# Varying an antibody Fv against a Corynebacterium DUF2218 protein

The surface this antibody covers on its target, a DUF2218 domain-containing protein from Corynebacterium, is made mostly of beta strands. Threonines and hydrophobic side chains line the strands, and the loops at their edges carry acidic residues. Nothing here is measured experimentally: all structures and binding effects are computational predictions.

Target sequence: MLYSHALVLTQRPARYGKQMAAHFAHKLETSWDGEMGTLLFVGRGKDCDDPRFAYEGTAVVTMTCVEQGLDIVIDAPEELLSRFEGVVVRHLVRFGASEDLAVTFEQKQRAE

Starting Fv: VH: QVQLQQSGPGLVKPSGTLSLTCAVSGASVTSAYAQSWVRQSPGRGLEWIGGILRSGDTYYSPSLKSRVTMSVDQPKNQFSLHLTSVTAADTAVYYCARQERLRSYWGQGTLVTVSS VL: DIQLTQSPSSLSVSVGDRVTITCRASQAIKFLLAWYQQKPGKAPKLLLYAAIILNSGVPSRFSGSGSGTDFTLTISSLQPEDFATYYCQHTSRQAFFGGGTKVEIK

In silico complex, binder last:
Amino acid sequence: MLYSHALVLTQRPARYGKQMAAHFAHKLETSWDGEMGTLLFVGRGKDCDDPRFAYEGTAVVTMTCVEQGLDIVIDAPEELLSRFEGVVVRHLVRFGASEDLAVTFEQKQRAE
Amino acid sequence: QVQLQQSGPGLVKPSGTLSLTCAVSGASVTSAYAQSWVRQSPGRGLEWIGGILRSGDTYYSPSLKSRVTMSVDQPKNQFSLHLTSVTAADTAVYYCARQERLRSYWGQGTLVTVSS
Amino acid sequence: DIQLTQSPSSLSVSVGDRVTITCRASQAIKFLLAWYQQKPGKAPKLLLYAAIILNSGVPSRFSGSGSGTDFTLTISSLQPEDFATYYCQHTSRQAFFGGGTKVEIK
């Protein structure tokens, strides 16, 4: 199973994790507990009027505060990984513009 | 592959202290969201005892809070449970567990019997 | 404290049956719920996380639904290896379990 992973180097991982969860809270299920947060992207089918939800399947974005910054994992159907990498990158780069926040995803195989 | 291996005595005298250790291999003890302990009395359901978050903050079940402590030994890559003043009601299979984000990994279980 | 109430406490069913188990949280917990399968003498095995996502290696006959306070685990067609006890758990700092649902052969 492929998944996407990024380590966002920052001294303020909790700020960005909380900001991500708050930003999406109006549109989808989110959580943030101070150290870890989750964004749950549930597709409404390819015929959905809202292009933000016009896909099949579910993507789970997990953001965790670690020593070096914000650790981000995307669990989704393989065909959706690049889409949600883009969603995460676009938002975090904008939120972290003042410190030139860099977000780079790598697709990895999950051990079975 | 992440694996959890439990160790500790299976017999504890009443009023004594139950002490168990969980060794983590395949990952650092500090990389998980939480490390926790769960027990199951014979023929009963699972009971969450408590856990340690990555931050070092501890959270314990209210019913056990006064008698439980948990700790992490980073050099040995282990975490531990101590439950004081045990009685026969504390006889159970004890499991260590590790939460990585939303997934969990479990130790093999240790039956601890509290008996004279 | 957030309490999780599972129902039913036990089911007597046959191979091939559709099985539905419910878990109700005393307060809204959003999607932060996990489902576990436990067989006698074994550690619990994670089936689903985030209420609806199958853990790796879990057969597609298992599915989850719900958000907020009401959650459901469904087995679409019970197999012999599915006779077990099932638990829900809140994925939080206080990770309480439901009381369990024992699924037994009729």

Numbering is sequential along each chain and follows no antibody scheme. Antibody residues are labelled VH or VL, and all others belong to the target. Each round alters the template, meaning the best design so far, and is judged against it.

## Round 1: VH S55->H

The bottom line on VH S55->H is that predicted binding stays about the same. In CDR-H2, the serine only grazes target E35, whereas histidine packs against it and forms a hydrogen bond. That bond brings no evident gain, perhaps because water already satisfies the glutamate well. The template keeps serine.

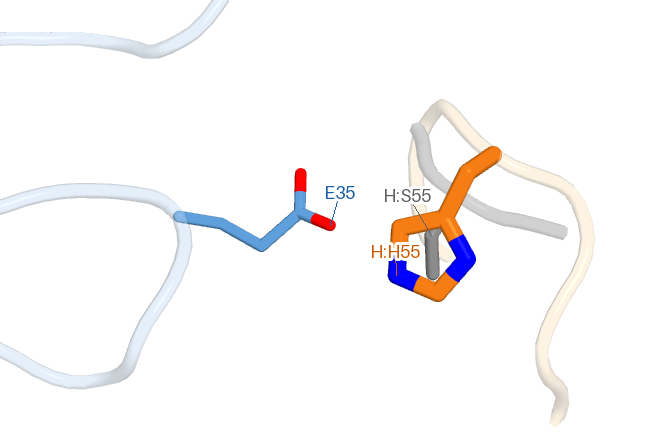
VH S55->H beside target E35, with the old side chain gray, the new one orange and target residues blue, as in every close-up. These views use one predicted model apiece and draw its polar contacts as dashes; the text follows the consensus of the predictions, so the two can differ.

## Round 2: VL I53->V

Variant VL I53->V behaves in the model as a far better binder. This CDR-L2 isoleucine rests on target T58 and V60. Valine, one carbon smaller, touches only V60, and framework residue VL Y49 now packs there too. A smaller hydrophobic group may let the light chain settle more comfortably on the strands. This variant becomes the template.

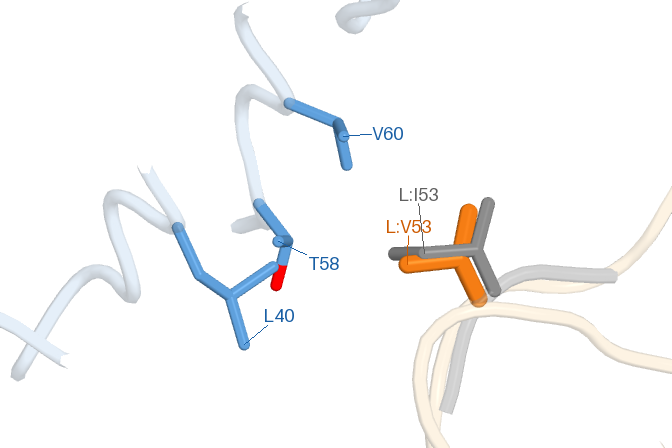
VL I53->V with target L40, T58 and V60.

## Round 3: VL K30->Y

The model's output for VL K30->Y is severely impaired binding. The CDR-L1 lysine hydrogen-bonds to the backbone of target T30, next to acidic E29. With tyrosine, the complex cannot be placed reliably, so there are no new contacts to inspect. A ring may be a poor substitute for a flexible, positive side chain here. Lysine stays.

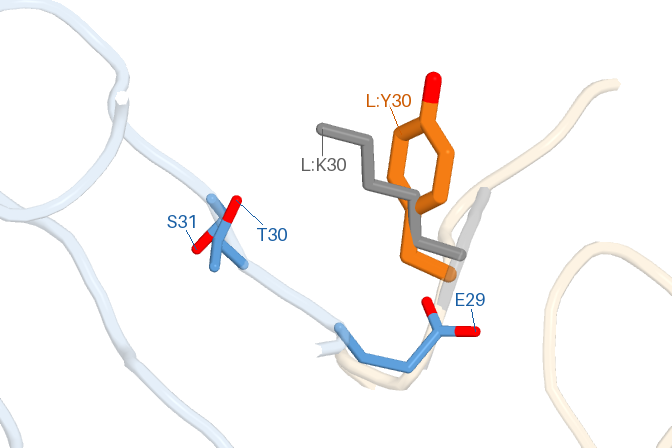
VL K30->Y near target E29, T30 and S31.

## Round 4: VL A50->R

Predicted binding after VL A50->R is sharply reduced. The alanine in CDR-L2 lies just within reach of target L40, and the arginine variant yields no trustworthy complex. There is probably too little room for a long, charged side chain against this uncharged patch. The change is dropped.

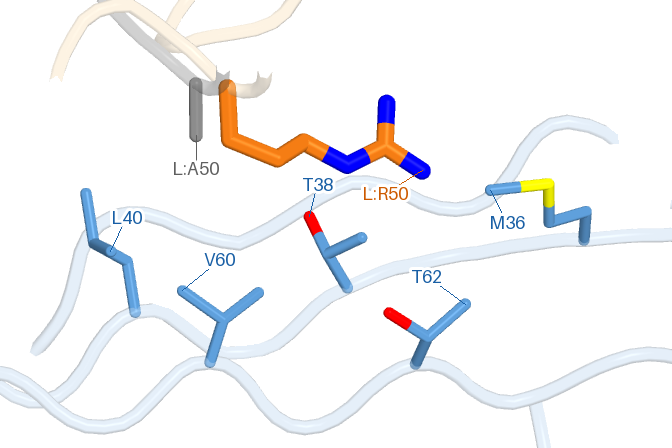
VL A50->R among target M36, T38, L40, V60 and T62.

## Round 5: VH Q99->R and VL R93->K

For VH Q99->R with VL R93->K, the bottom line is improved predicted binding. In CDR-H3, VH 99 only brushes target M36, whether as glutamine or arginine. In CDR-L3, the lysine keeps the arginine's packing and backbone hydrogen bond with target D33 but loses its salt bridge. These contacts do not explain the gain, and neither change can be credited alone. Both enter the template.

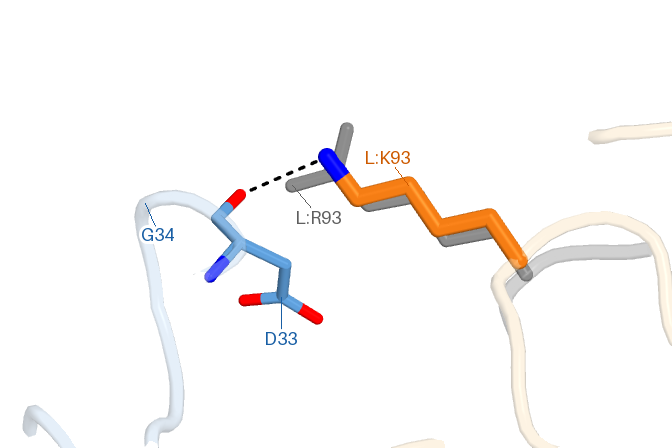
VL R93->K beside target D33 and G34.

## Round 6: VH L53->T and VL L32->F

The variant combining VH L53->T and VL L32->F behaves as a badly compromised binder in the prediction. VH L53, in CDR-H2, has little contact with target E35, while VL L32, in CDR-L1, packs against target S31. No dependable complex emerges after the changes. Phenylalanine could crowd the strand, or threonine could unsettle CDR-H2, but the pair cannot be separated. Both leucines remain.

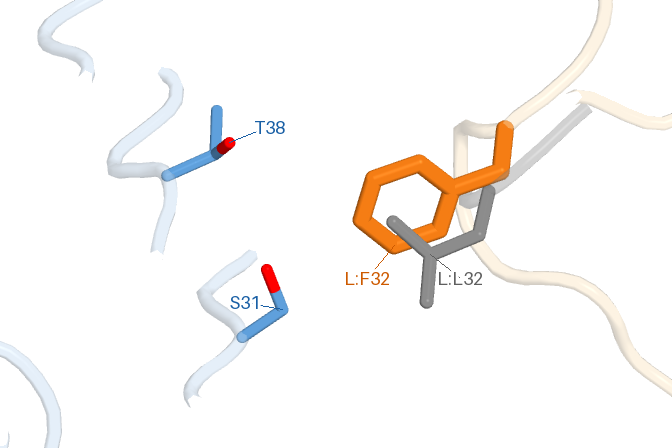
VL L32->F near target S31 and T38.

## Round 7: VL F31->I

For VL F31->I, the model returns greatly impaired binding. The CDR-L1 phenylalanine spreads across target E29, T30, S31, T38 and L40, and with isoleucine the model finds no convincing placement. Hydrophobicity alone seems insufficient, as a branched side chain cannot cover the strands the way a flat ring does. Phenylalanine is retained.

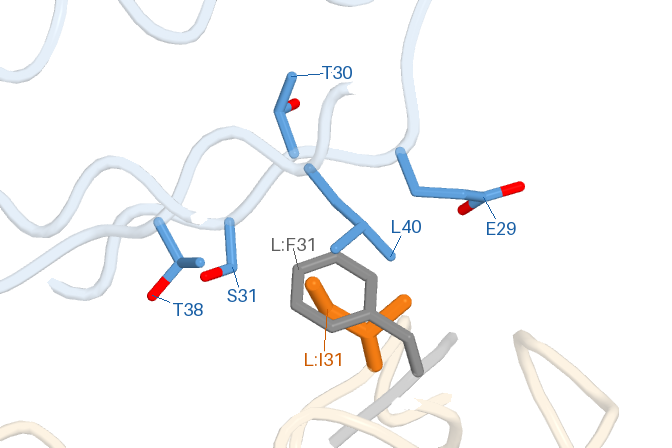
VL F31->I against target E29, T30, S31, T38 and L40.

## Round 8: VL K30->H

After VL K30->H, computed binding falls steeply. As with tyrosine, the binding mode becomes uncertain once the lysine that bonds to the target T30 backbone is gone. Both replacements can donate hydrogen bonds, so what is missing may be lysine's flexible reach or its dependable positive charge. The template is unchanged.

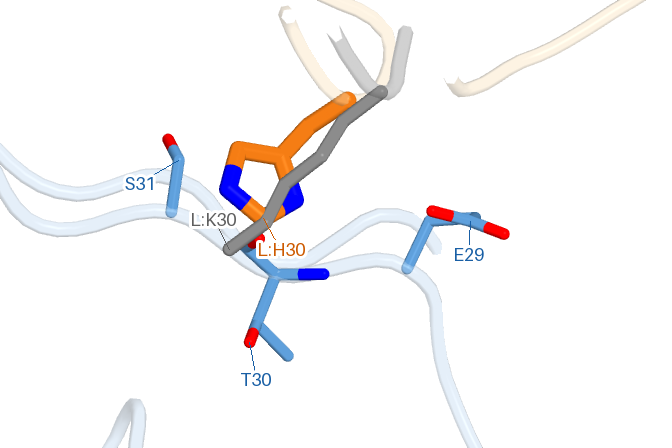
VL K30->H near target E29, T30 and S31.

## Round 9: VH R101->G

The bottom line on VH R101->G is a predicted improvement in binding. This CDR-H3 arginine is heavily engaged: it packs on target M36, T62 and V73, hydrogen-bonds with T62, T64 and D71, and forms a salt bridge with D71. Glycine merely skims M36 and T62. Elsewhere, VH Y33 gains packing on target E35, and VH L102 leaves target T62.

The lost contacts do not account for a gain. Possibly the arginine costs more to bury than its bonds repay, or glycine lets the loop relax. Glycine joins the template.

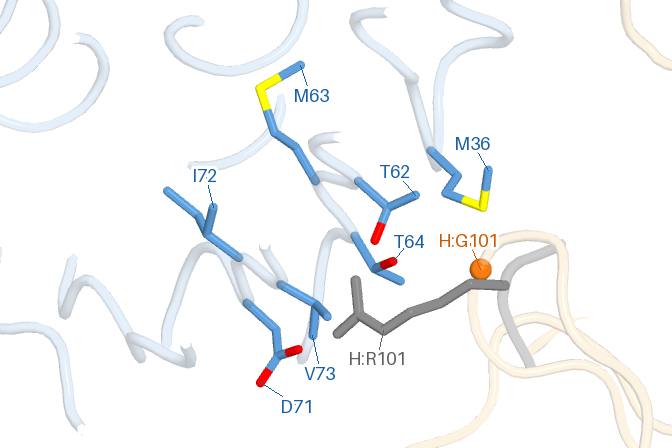
VH R101->G with target M36, T62, T64, D71 and V73 and their neighbours.

## Round 10: VL V53->L

Variant VL V53->L is modelled as a poorer binder. Leucine touches target T58 as well as V60, just as the original isoleucine does. VH R54 gains contact with target C65, but VL Y49 leaves target V60, VH L102 leaves target M36, and VL S67 loses its hydrogen bond to target E29. The extra bulk appears to displace contacts elsewhere. Valine stays.

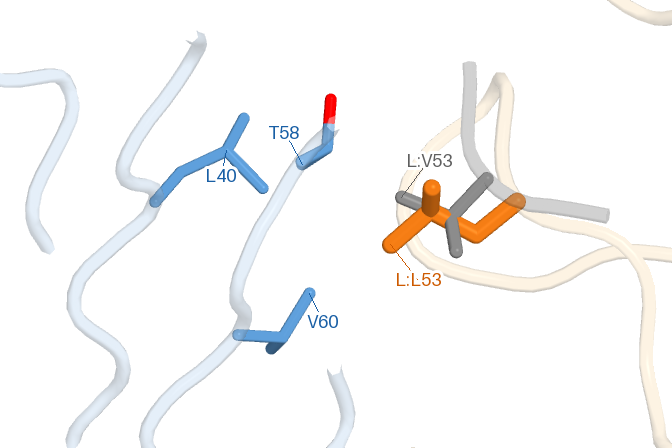
VL V53->L with target L40, T58 and V60.

## Round 11: VL V53->F and VL K93->H

The model's output for VL V53->F with VL K93->H is much weaker binding. Phenylalanine extends over target L40, T58, A59 and V60, while histidine gives up lysine's backbone hydrogen bond and nearly all contact with target D33. Other contacts shift: VH R54 gains a salt bridge to target E35, for example, and VH L102 comes off target M36. The result fits a preference for a small residue at VL 53, though the loss at D33 could matter as much. Neither change is kept.

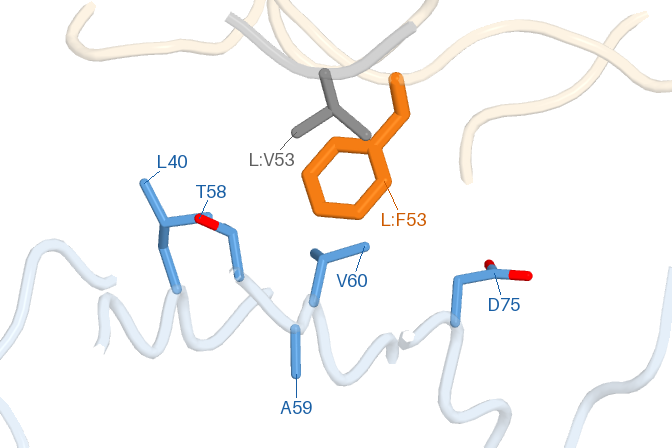
VL V53->F with target L40, T58, A59, V60 and D75.

## Round 12: VH Y33->D and VH R54->Q

Binding after VH Y33->D and VH R54->Q is predicted to drop markedly. The CDR-H1 tyrosine hydrogen-bonds to target D33 and packs on D33, E35 and M36. The aspartate instead bonds to target T64 and sits near the like charge of target D71. In CDR-H2, glutamine keeps the arginine's packing on target V66 but loses its bond to the C65 backbone.

The binder shifts, gaining a salt bridge from VH E100 to target R110 while VL V53 slips from target V60 to T58. Both changes make the antibody more negative, which plausibly suits this acidic region poorly. Both are discarded.

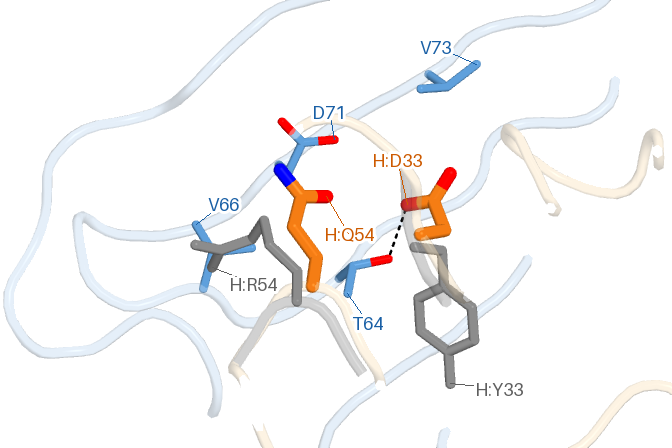
VH Y33->D and VH R54->Q with target T64, V66, D71 and V73, the old binder overlaid on the new pose.

## Round 13: VL F31->Y

With VL F31->Y, the bottom line is essentially unaffected predicted binding. Tyrosine still packs on target E29, T30 and L40, and now hydrogen-bonds to the side chains and backbone of S31 and T38. Meanwhile, VH Y33 loses packing on target E35 and VH L102 on target M36. Set beside the isoleucine result, this suggests that the ring matters and the hydroxyl roughly breaks even. The template keeps phenylalanine.

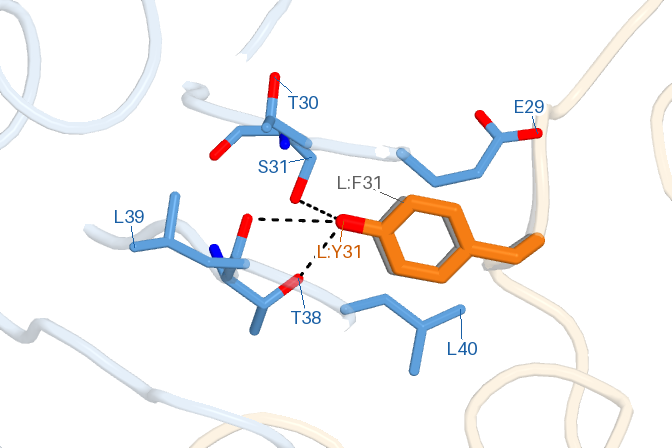
VL F31->Y against target E29, T30, S31, T38, L39 and L40.

## Round 14: VH Y33->F

Variant VH Y33->F behaves as a far weaker binder in the model. Lacking the hydroxyl, the ring loses its hydrogen bond to target D33, leaves D33 and E35, and packs on M36 and T64. Salt bridges appear from VH R54 to target D71 and from VH E100 to target R110, while VH L102 leaves target M36 and VL V53 leaves target V60. This single change suggests that the hydroxyl helps hold the whole Fv in position. Tyrosine stays.

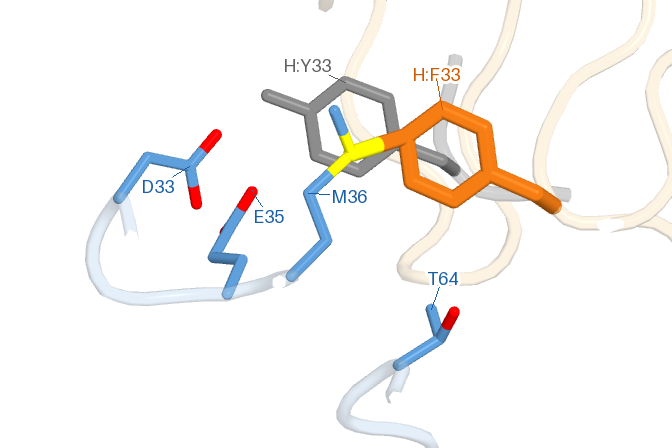
VH Y33->F with target D33, E35, M36 and T64.

## Round 15: VH G101->L and VL F31->T

For VH G101->L with VL F31->T, the model reports heavily impaired binding. Leucine adds bulk where glycine lightly touches target M36 and T62, and threonine removes the ring lying across target S31, T38 and L40. No credible complex results. Losing the ring could be enough, as with isoleucine, so this says little about leucine at VH 101. Neither change carries forward.

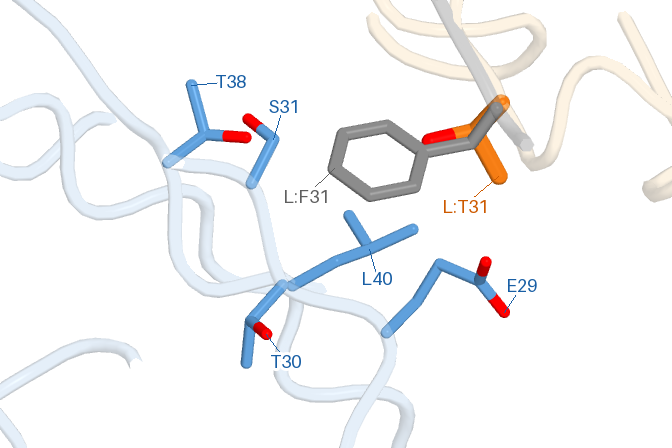
VL F31->T against target E29, T30, S31, T38 and L40.

## Round 16: VH Y33->H and VH S55->F

Expected binding after VH Y33->H and VH S55->F is greatly reduced. Histidine keeps only the tyrosine's packing on target M36, with no bond to target D33. Phenylalanine trades the hydrogen bond that VH S55 makes to target E35 in this template for packing on E35, C65 and V66. VL K93 also loses its bond to the target D33 backbone. Losing hold of D33 is a likely cause, though the phenylalanine may contribute. The template stands.

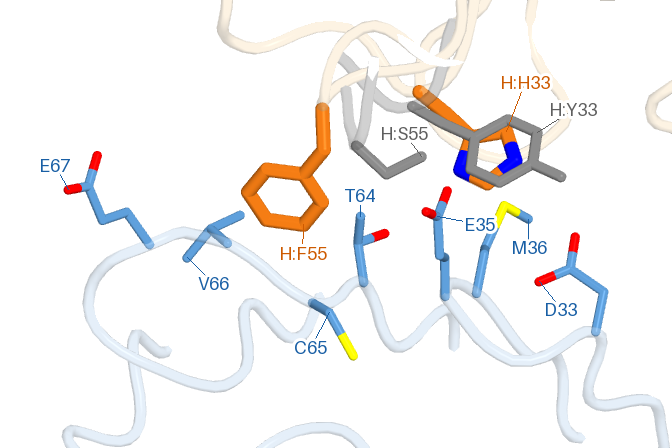
VH Y33->H and VH S55->F with target D33, E35, M36, T64, C65, V66 and E67.

## The final design

The best design is the template from round 9, carrying VH Q99->R, VH R101->G, VL I53->V and VL R93->K. It is predicted to bind far better than the starting Fv, and its interface is modelled with confidence.

Final Fv: VH: QVQLQQSGPGLVKPSGTLSLTCAVSGASVTSAYAQSWVRQSPGRGLEWIGGILRSGDTYYSPSLKSRVTMSVDQPKNQFSLHLTSVTAADTAVYYCARREGLRSYWGQGTLVTVSS VL: DIQLTQSPSSLSVSVGDRVTITCRASQAIKFLLAWYQQKPGKAPKLLLYAAIVLNSGVPSRFSGSGSGTDFTLTISSLQPEDFATYYCQHTSKQAFFGGGTKVEIK

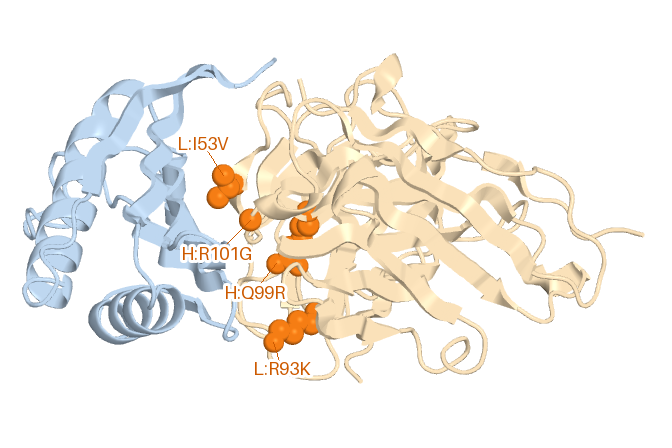
The whole final complex, with the target pale blue, the binder pale orange and the side chains that differ from the start as orange spheres.

## What this target wants from a binder

Along target E29 to S31 and across T38 and L40, the predictions favor an aromatic ring at VL 31, either phenylalanine or tyrosine, with lysine beside it at VL 30. At target D33, they favor the hydrogen-bonding tyrosine at VH 33. Lysine at VL 93 holds the backbone of the same aspartate, although its benefit is seen only together with arginine at VH 99.

Over the uncharged strand surface, they favor small side chains: valine at VL 53 against target V60, alanine at VL 50 near target L40, and glycine over arginine at VH 101. The final model also has VH R54 on target C65 and V66, VH L102 on target M36 and T38, and VH R103 paired with target D75, but none of these is tested alone.

The predictions argue against rings at VL 30, arginine at VL 50, anything bulkier than valine at VL 53, and removing either the ring at VL 31 or the hydroxyl at VH 33. Extra hydrogen bonds and salt bridges do not reliably improve modelled binding here, so judge each new contact by what it displaces.